# Antibody Fv edits against a helix-turn-helix protein

The target is a helix-turn-helix protein from the Rhizobium/Agrobacterium group.

Target sequence: MKASELIQAREQLDFTQAELANRLGLPLVEIQQLESGNREISTIHVLAFDMIRLQAARERKNVATLPPDLQSLVNHLGRQLYPS

Starting template, with VH and VL each numbered sequentially: VH: EVQLQESGPSLVKPSQTLSLTCSVTGDSVSNRGFSWIRKFPGNKLEYMGYISWDGNTNYHPSLKSRISITRDTSKNQYYLQLNSVTTEDTATYYCARNNFDYWGQGTSVTVSS VL: DIVLTQSPATLSVTPGDSVSLSCRASQSILIFVHWYQQKSHESPRLLIKYASTLMSGIPSRFSGSGSGTDFTLSINSVETEDFGMYFCQQDAEYPFTFGGGTKLEIK

Every structure and every effect on binding described here is a computed prediction, not a measurement.

## 1. VL Phe32→Leu

VL Phe32, in CDR-L1, rests against target Gln17, Gln32 and Glu35. Taken alone, the Leu variant may well bind less tightly than the template, by prediction, and is set aside. It has no reliable modelled position on the target. Leucine is still hydrophobic, but probably cannot replace the ring's broad, flat face.

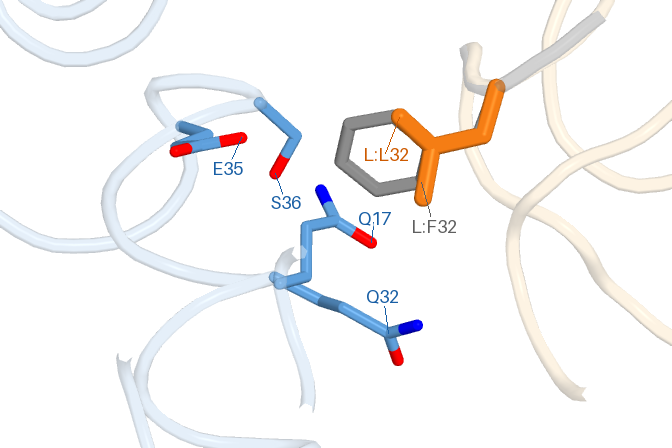
VL Phe32→Leu laid onto the template's pose, with the old side chain gray, the new one orange, and target Gln17, Gln32 and Glu35 blue. The close-ups each come from a single predicted structure, whose polar contacts are dashed; the discussion ignores those that don't recur across predictions.

## 2. VL Ile31→Asp

VL Ile31, also in CDR-L1, leans on target Ser36. With Asp in its place, the binder is expected to underperform the template, so Ile stays. The new contacts are uncertain, though a carboxylate may sit poorly near target Glu35.

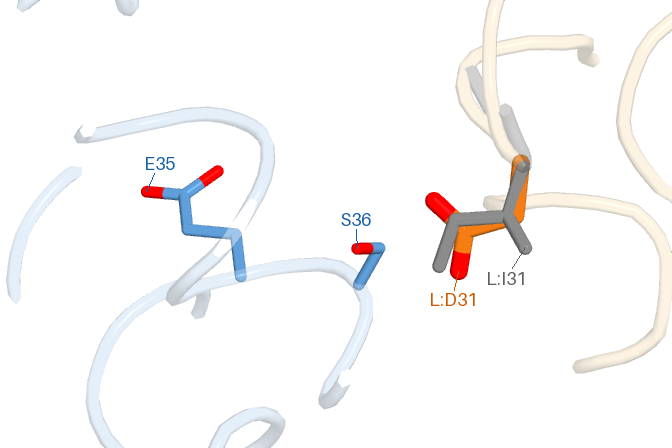
VL Ile31→Asp laid onto the template's pose, beside target Glu35 and Ser36.

## 3. VH Asn99→Gly, VL Leu30→Asp, VL Phe32→Leu

VH Asn99, in CDR-H3, has no consistent partner. VL Leu30 touches target Gln32 and Ser36, while VL Phe32 covers target Gln17, Gln32 and Glu35. Predicted affinity is down, and the template stands. No clear binding mode emerges. VL Phe32→Leu is unfavorable by itself, so the other two edits cannot be judged here.

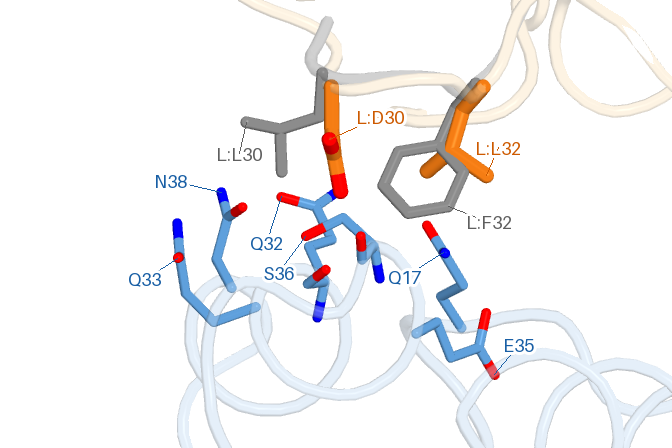
VL Phe32→Leu and Leu30→Asp laid onto the template's pose, near target Gln17, Gln32, Glu35 and Ser36.

## 4. VH Gly33→Ser

VH Gly33, in CDR-H1, hydrogen-bonds to target Asp14 through its backbone. With Ser tried here, modelled binding holds steady, and the template keeps Gly. Serine preserves the backbone bond and adds a side-chain bond to the same aspartate. That gain may only repay the cost of taking both groups out of water.

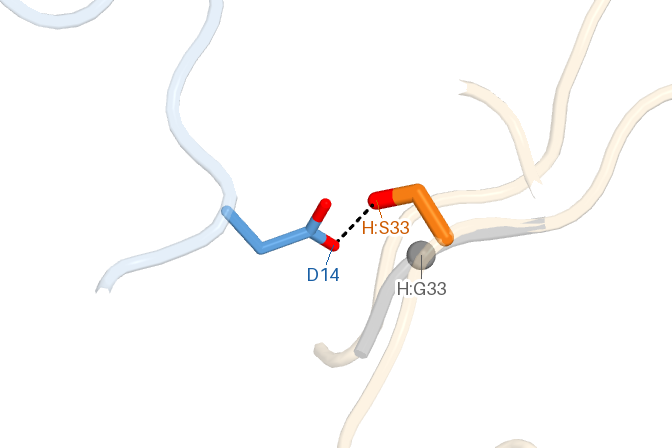
VH Gly33→Ser beside target Asp14.

## 5. VH Asn99→Arg

VH Asn99 makes no lasting contact with the target. The Arg variant may well bind more tightly, according to the prediction, and becomes the template. Arginine lies against target Glu11 and hydrogen-bonds to the backbone of target Phe15. Its reach into this acidic area seems to outweigh both the nearby positive charge of target Arg10 and a lost bond between VH Tyr50 and target Glu19.

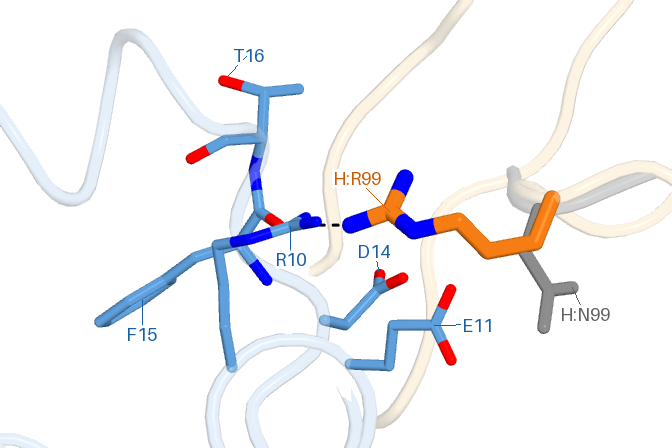
VH Asn99→Arg among target Arg10, Glu11, Asp14 and Phe15.

## 6. VH Arg32→Phe, VL Leu30→Arg, VL Asp91→Asn

In this template, VH Arg32 only grazes target Glu11 and Asp14. VL Leu30 sits on target Gln32 and Ser36, and VL Asp91, in CDR-L3, brushes target Gln17. With these edits included, the binder is predicted to fall far short of the template, and none is kept. Its placement is unresolved. Losing a positive charge near target acids could matter, as could losing the leucine's packing.

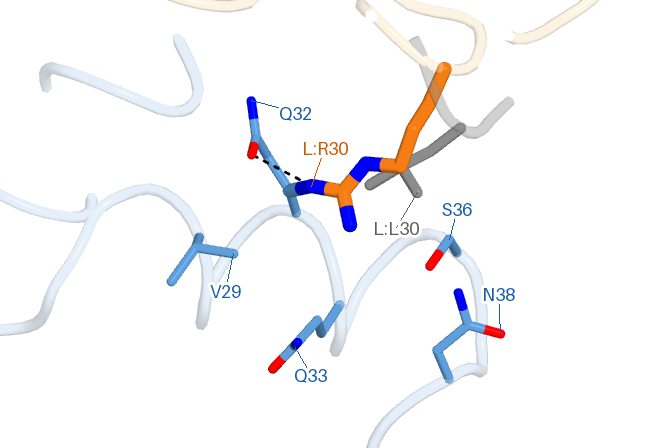
VL Leu30→Arg near target Gln32, Gln33 and Ser36.

## 7. VH Asn98→Tyr, VL Tyr50→Thr, VL Tyr94→Phe

VH Asn98 lightly touches target Asp14, as VL Tyr94 does target Thr16. VL Tyr50, in CDR-L2, packs against target Ile7 and Glu11 and hydrogen-bonds to target Arg10 and Glu11. Computed affinity is sharply down, leaving the template unchanged. The new contacts cannot be read reliably. Threonine is probably too short to do the work of VL Tyr50, although this design does not isolate that edit.

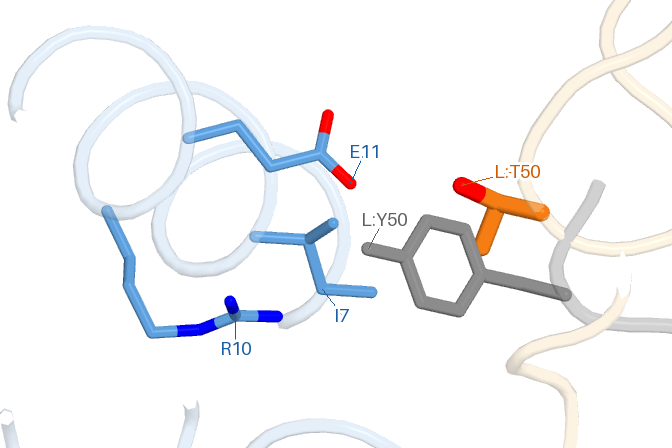
VL Tyr50→Thr facing target Ile7, Arg10 and Glu11.

## 8. VH Ser52→Asn

VH Ser52, in CDR-H2, has no stable partner on the target. With Asn tried here, modelled binding rises greatly, and the edit joins the template.

The longer amide side chain hydrogen-bonds to target Glu19 and the backbone of target Asp14. Elsewhere, VH Asn31 gains bonds to target Arg60 and Asn62. VH Arg99 loses both its closeness to target Arg10 and its bond to target Phe15, and VL Ile31 eases off target Ser36. Bridging two target sites plausibly settles the VH loops into a better fit.

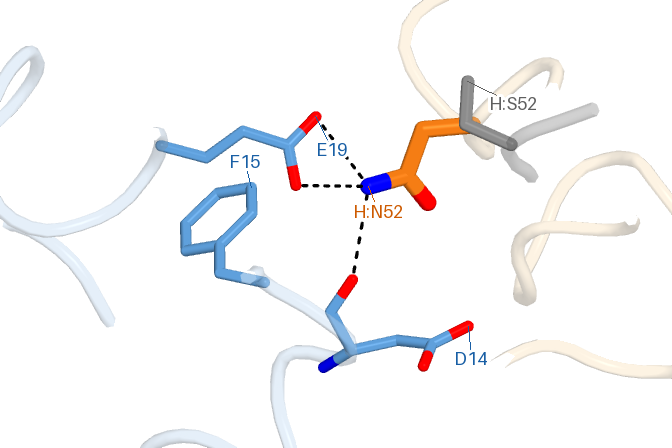
VH Ser52→Asn with target Asp14, Phe15 and Glu19.

## 9. VH Asn31→Glu, VH Trp53→Lys, VL Ile31→Glu

VH Asn31 bonds to target Arg60 and Asn62. VH Trp53 nestles against target Phe15, Ala56, Glu59 and Arg60 and bonds to the backbone of target Leu13. VL Ile31 skims target Ile7, Glu35 and Ser36. Carrying these edits, the binder is expected to trail the template badly, and they are dropped. It finds no dependable pose. Losing the broad indole ring is a likely cause, but either glutamate may contribute.

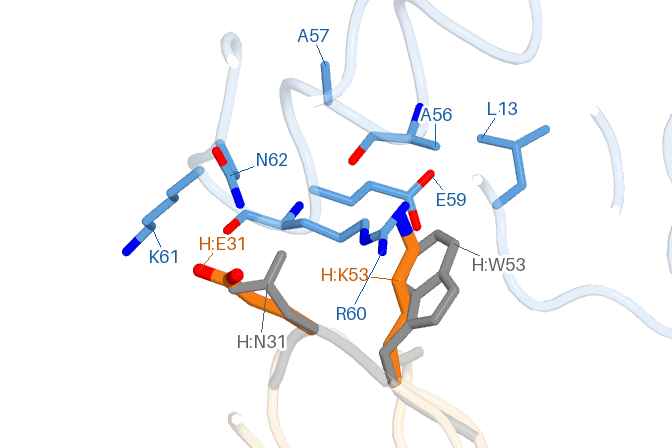
VH Trp53→Lys and Asn31→Glu laid onto the template's pose, near target Leu13, Ala56, Glu59, Arg60 and Asn62.

## 10. VL Phe32→Asn

VL Phe32 still covers target Gln17, Gln32 and Glu35. On its own, the Asn edit is predicted to make binding far weaker, so Phe stays. Asparagine hydrogen-bonds to target Gln17 but gives up the ring's packing. VH Asn31 also loses its side-chain bonds to target Arg60 and Asn62, and VH Tyr50 leaves target Thr16, suggesting that the ring helps seat the whole Fv.

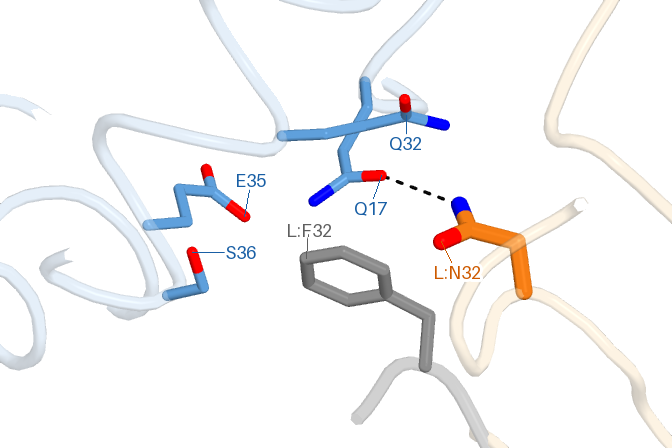
VL Phe32→Asn beside target Gln17, Gln32 and Glu35.

## 11. VH Arg99→Asn

VH Arg99 now lies along target Glu11 and forms salt bridges with it and target Asp14. With the original Asn restored, predicted affinity is down, and the template keeps Arg. Asparagine still touches target Glu11 and hydrogen-bonds to its backbone and to target Asp14, but neutral bonds appear to be a poor substitute for charge pairing. VH Asn31 also loses its bond to target Asn62, and VL Tyr94 lets go of target Thr16.

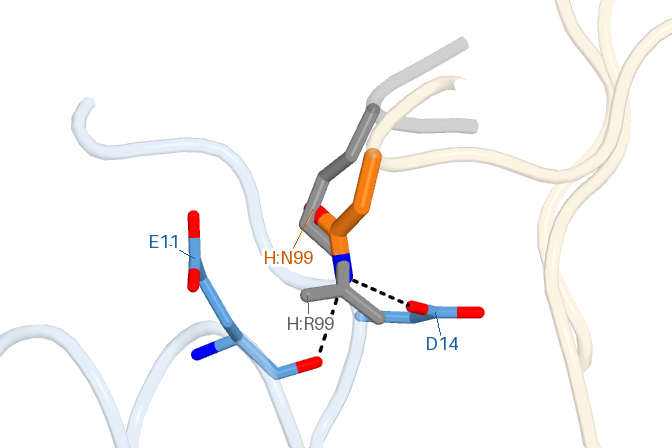
VH Arg99→Asn beside target Glu11 and Asp14.

## 12. VH Asn31→Gln, VH Asp54→Tyr, VH Asn98→Ile

VH Asn31 bonds to target Arg60 and Asn62. VH Asp54 pairs with target Arg23 but sits near the like charge of target Glu19, and VH Asn98 just reaches target Asp14. With the three tried together, modelled binding rises, and this design becomes the template.

VH Gln31 keeps both partners and adds packing against target Arg60. VH Tyr54 meets target Phe15, while VH Ile98 only brushes target Asp14 and Thr16. VH Asn52 and Trp53 gain packing against target Glu19 and Asp14, respectively. In exchange, VH Asn52 loses its bond to target Asp14, and VH Arg99 loses its salt bridge to target Glu11 and nears target Arg10 again. Trading mixed electrostatics for aromatic packing may help, but the credit belongs to the set.

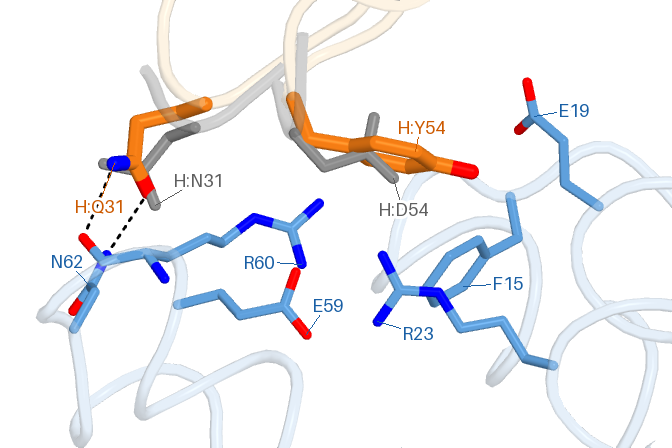
VH Asn31→Gln and Asp54→Tyr with target Phe15, Glu19, Arg23, Arg60 and Asn62.

## 13. VH Tyr54→Phe, VH Arg99→Asn, VL Tyr94→Leu

VH Tyr54 rests on target Phe15, and VH Arg99 engages target Glu11, Asp14 and the Phe15 backbone. VL Tyr94 bonds to target Thr16 and touches target Ala18. Taken together, these edits may well weaken binding, by prediction, and are not kept. VH Phe54 contacts target Phe15 and Glu19, and VH Ile98 settles on target Thr16. However, VH Asn99 has no steady partner and VL Leu94 scarcely reaches target Ala18. Design 11 suggests that losing the arginine explains at least part of the drop.

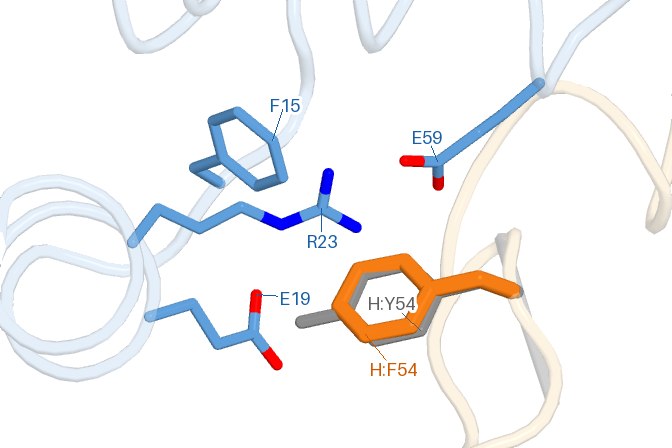
VH Tyr54→Phe near target Phe15 and Glu19.

## 14. VH Gly33→Ala, VH Tyr54→Trp, VL Phe32→Tyr

VH Gly33 bonds to target Asp14, VH Tyr54 touches target Phe15, and VL Phe32 lies on target Gln17, Gln32 and Glu35. With these edits included, the binder is expected to track the template closely, and does not replace it.

VH Ala33 keeps the backbone bond, and VH Trp54 spans target Phe15 and Glu19. VL Tyr32 stays on both target glutamines and hydrogen-bonds to target Glu35. Packing is gained at VL Tyr94 and reduced at VH Asn52, VH Trp53 and VL Leu30. These conservative edits may each be neutral, or their effects may cancel.

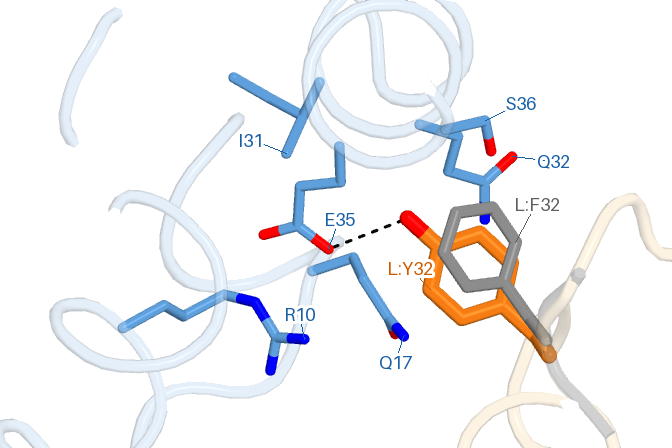
VL Phe32→Tyr among target Gln17, Gln32 and Glu35.

## 15. VH Tyr54→Gln, VL Phe32→His, VL Tyr50→Phe

All three rings touch the target: VH Tyr54 at target Phe15, VL Phe32 at target Gln17, Gln32 and Glu35, and VL Tyr50 at target Ile7, Arg10 and Glu11. Predicted affinity is far lower, and the template stands. The complex is too uncertain to assign contacts. One ring disappears, another becomes smaller and more polar, and the third loses its hydroxyl. Any of these could contribute.

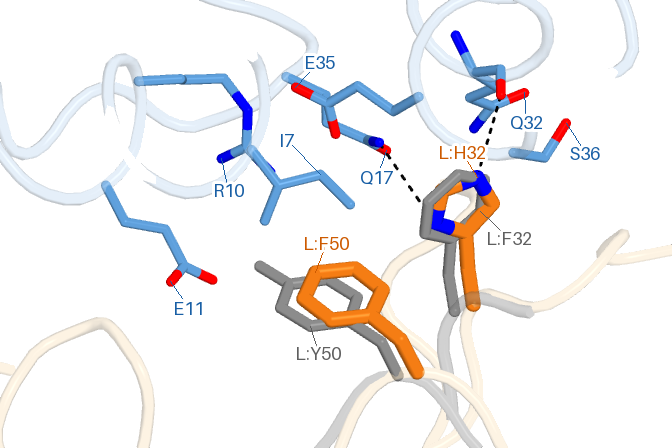
VL Phe32→His and Tyr50→Phe with target Ile7, Arg10, Glu11, Gln17, Gln32 and Glu35.

## 16. VL Phe32→Asp

VL Phe32 lies across target Gln17, Gln32 and Glu35. With Asp tried here, modelled binding drops steeply, and Phe is retained. Aspartate hydrogen-bonds to target Gln17 but places a negative charge beside target Glu35. VH Arg99 also loses its packing against target Asp14 and its bond to target Phe15. Since neutral Asn fares badly too, the missing ring is probably the main problem, with repulsion a possible extra cost.

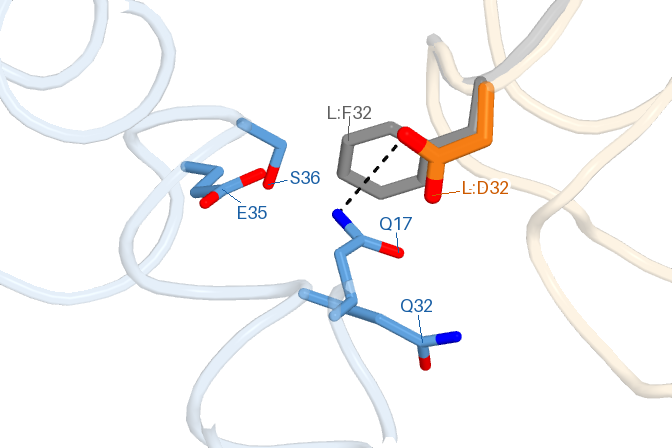
VL Phe32→Asp beside target Gln17, Gln32 and Glu35.

## Final design

Design 12 is the best overall and is predicted to bind far better than the start, with a confidently modelled interface. It carries VH Asn31→Gln, Ser52→Asn, Asp54→Tyr, Asn98→Ile and Asn99→Arg, with VL unchanged.

Final sequence: VH: EVQLQESGPSLVKPSQTLSLTCSVTGDSVSQRGFSWIRKFPGNKLEYMGYINWYGNTNYHPSLKSRISITRDTSKNQYYLQLNSVTTEDTATYYCARIRFDYWGQGTSVTVSS VL: DIVLTQSPATLSVTPGDSVSLSCRASQSILIFVHWYQQKSHESPRLLIKYASTLMSGIPSRFSGSGSGTDFTLSINSVETEDFGMYFCQQDAEYPFTFGGGTKLEIK

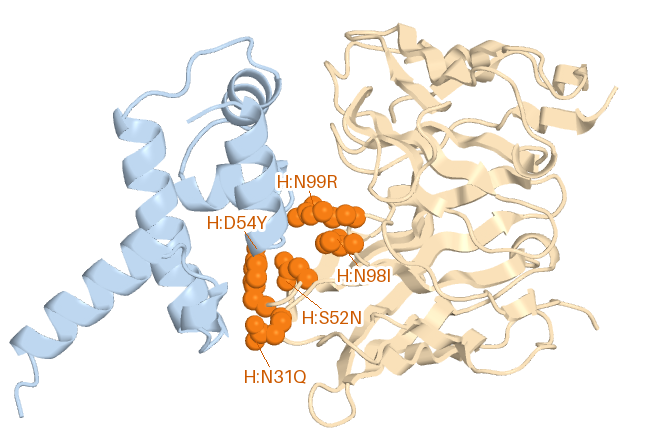
The whole final complex, with the target pale blue, the binder pale orange and side chains that differ from the start as orange spheres.

## What this target wants

The predictions favor polar side chains long enough to reach the target's acidic stretch: Arg at VH 99 for target Glu11 and Asp14, and Asn at VH 52 for target Glu19. They also favor a six-membered aromatic ring at VL 32, with Tyr tolerated in combination. These three preferences rest on single edits.

Less direct evidence favors keeping VH Trp53 and an aromatic residue at VH 54 around target Phe15, an amide at VH 31 for target Arg60 and Asn62, and VL Tyr50 against target Ile7, Arg10 and Glu11. Small residues suit VH 33, whose backbone holds target Asp14.

The predictions argue against acids at VL 31 or 32, near target Glu35, and against giving up the VL 32 ring in return for a hydrogen bond.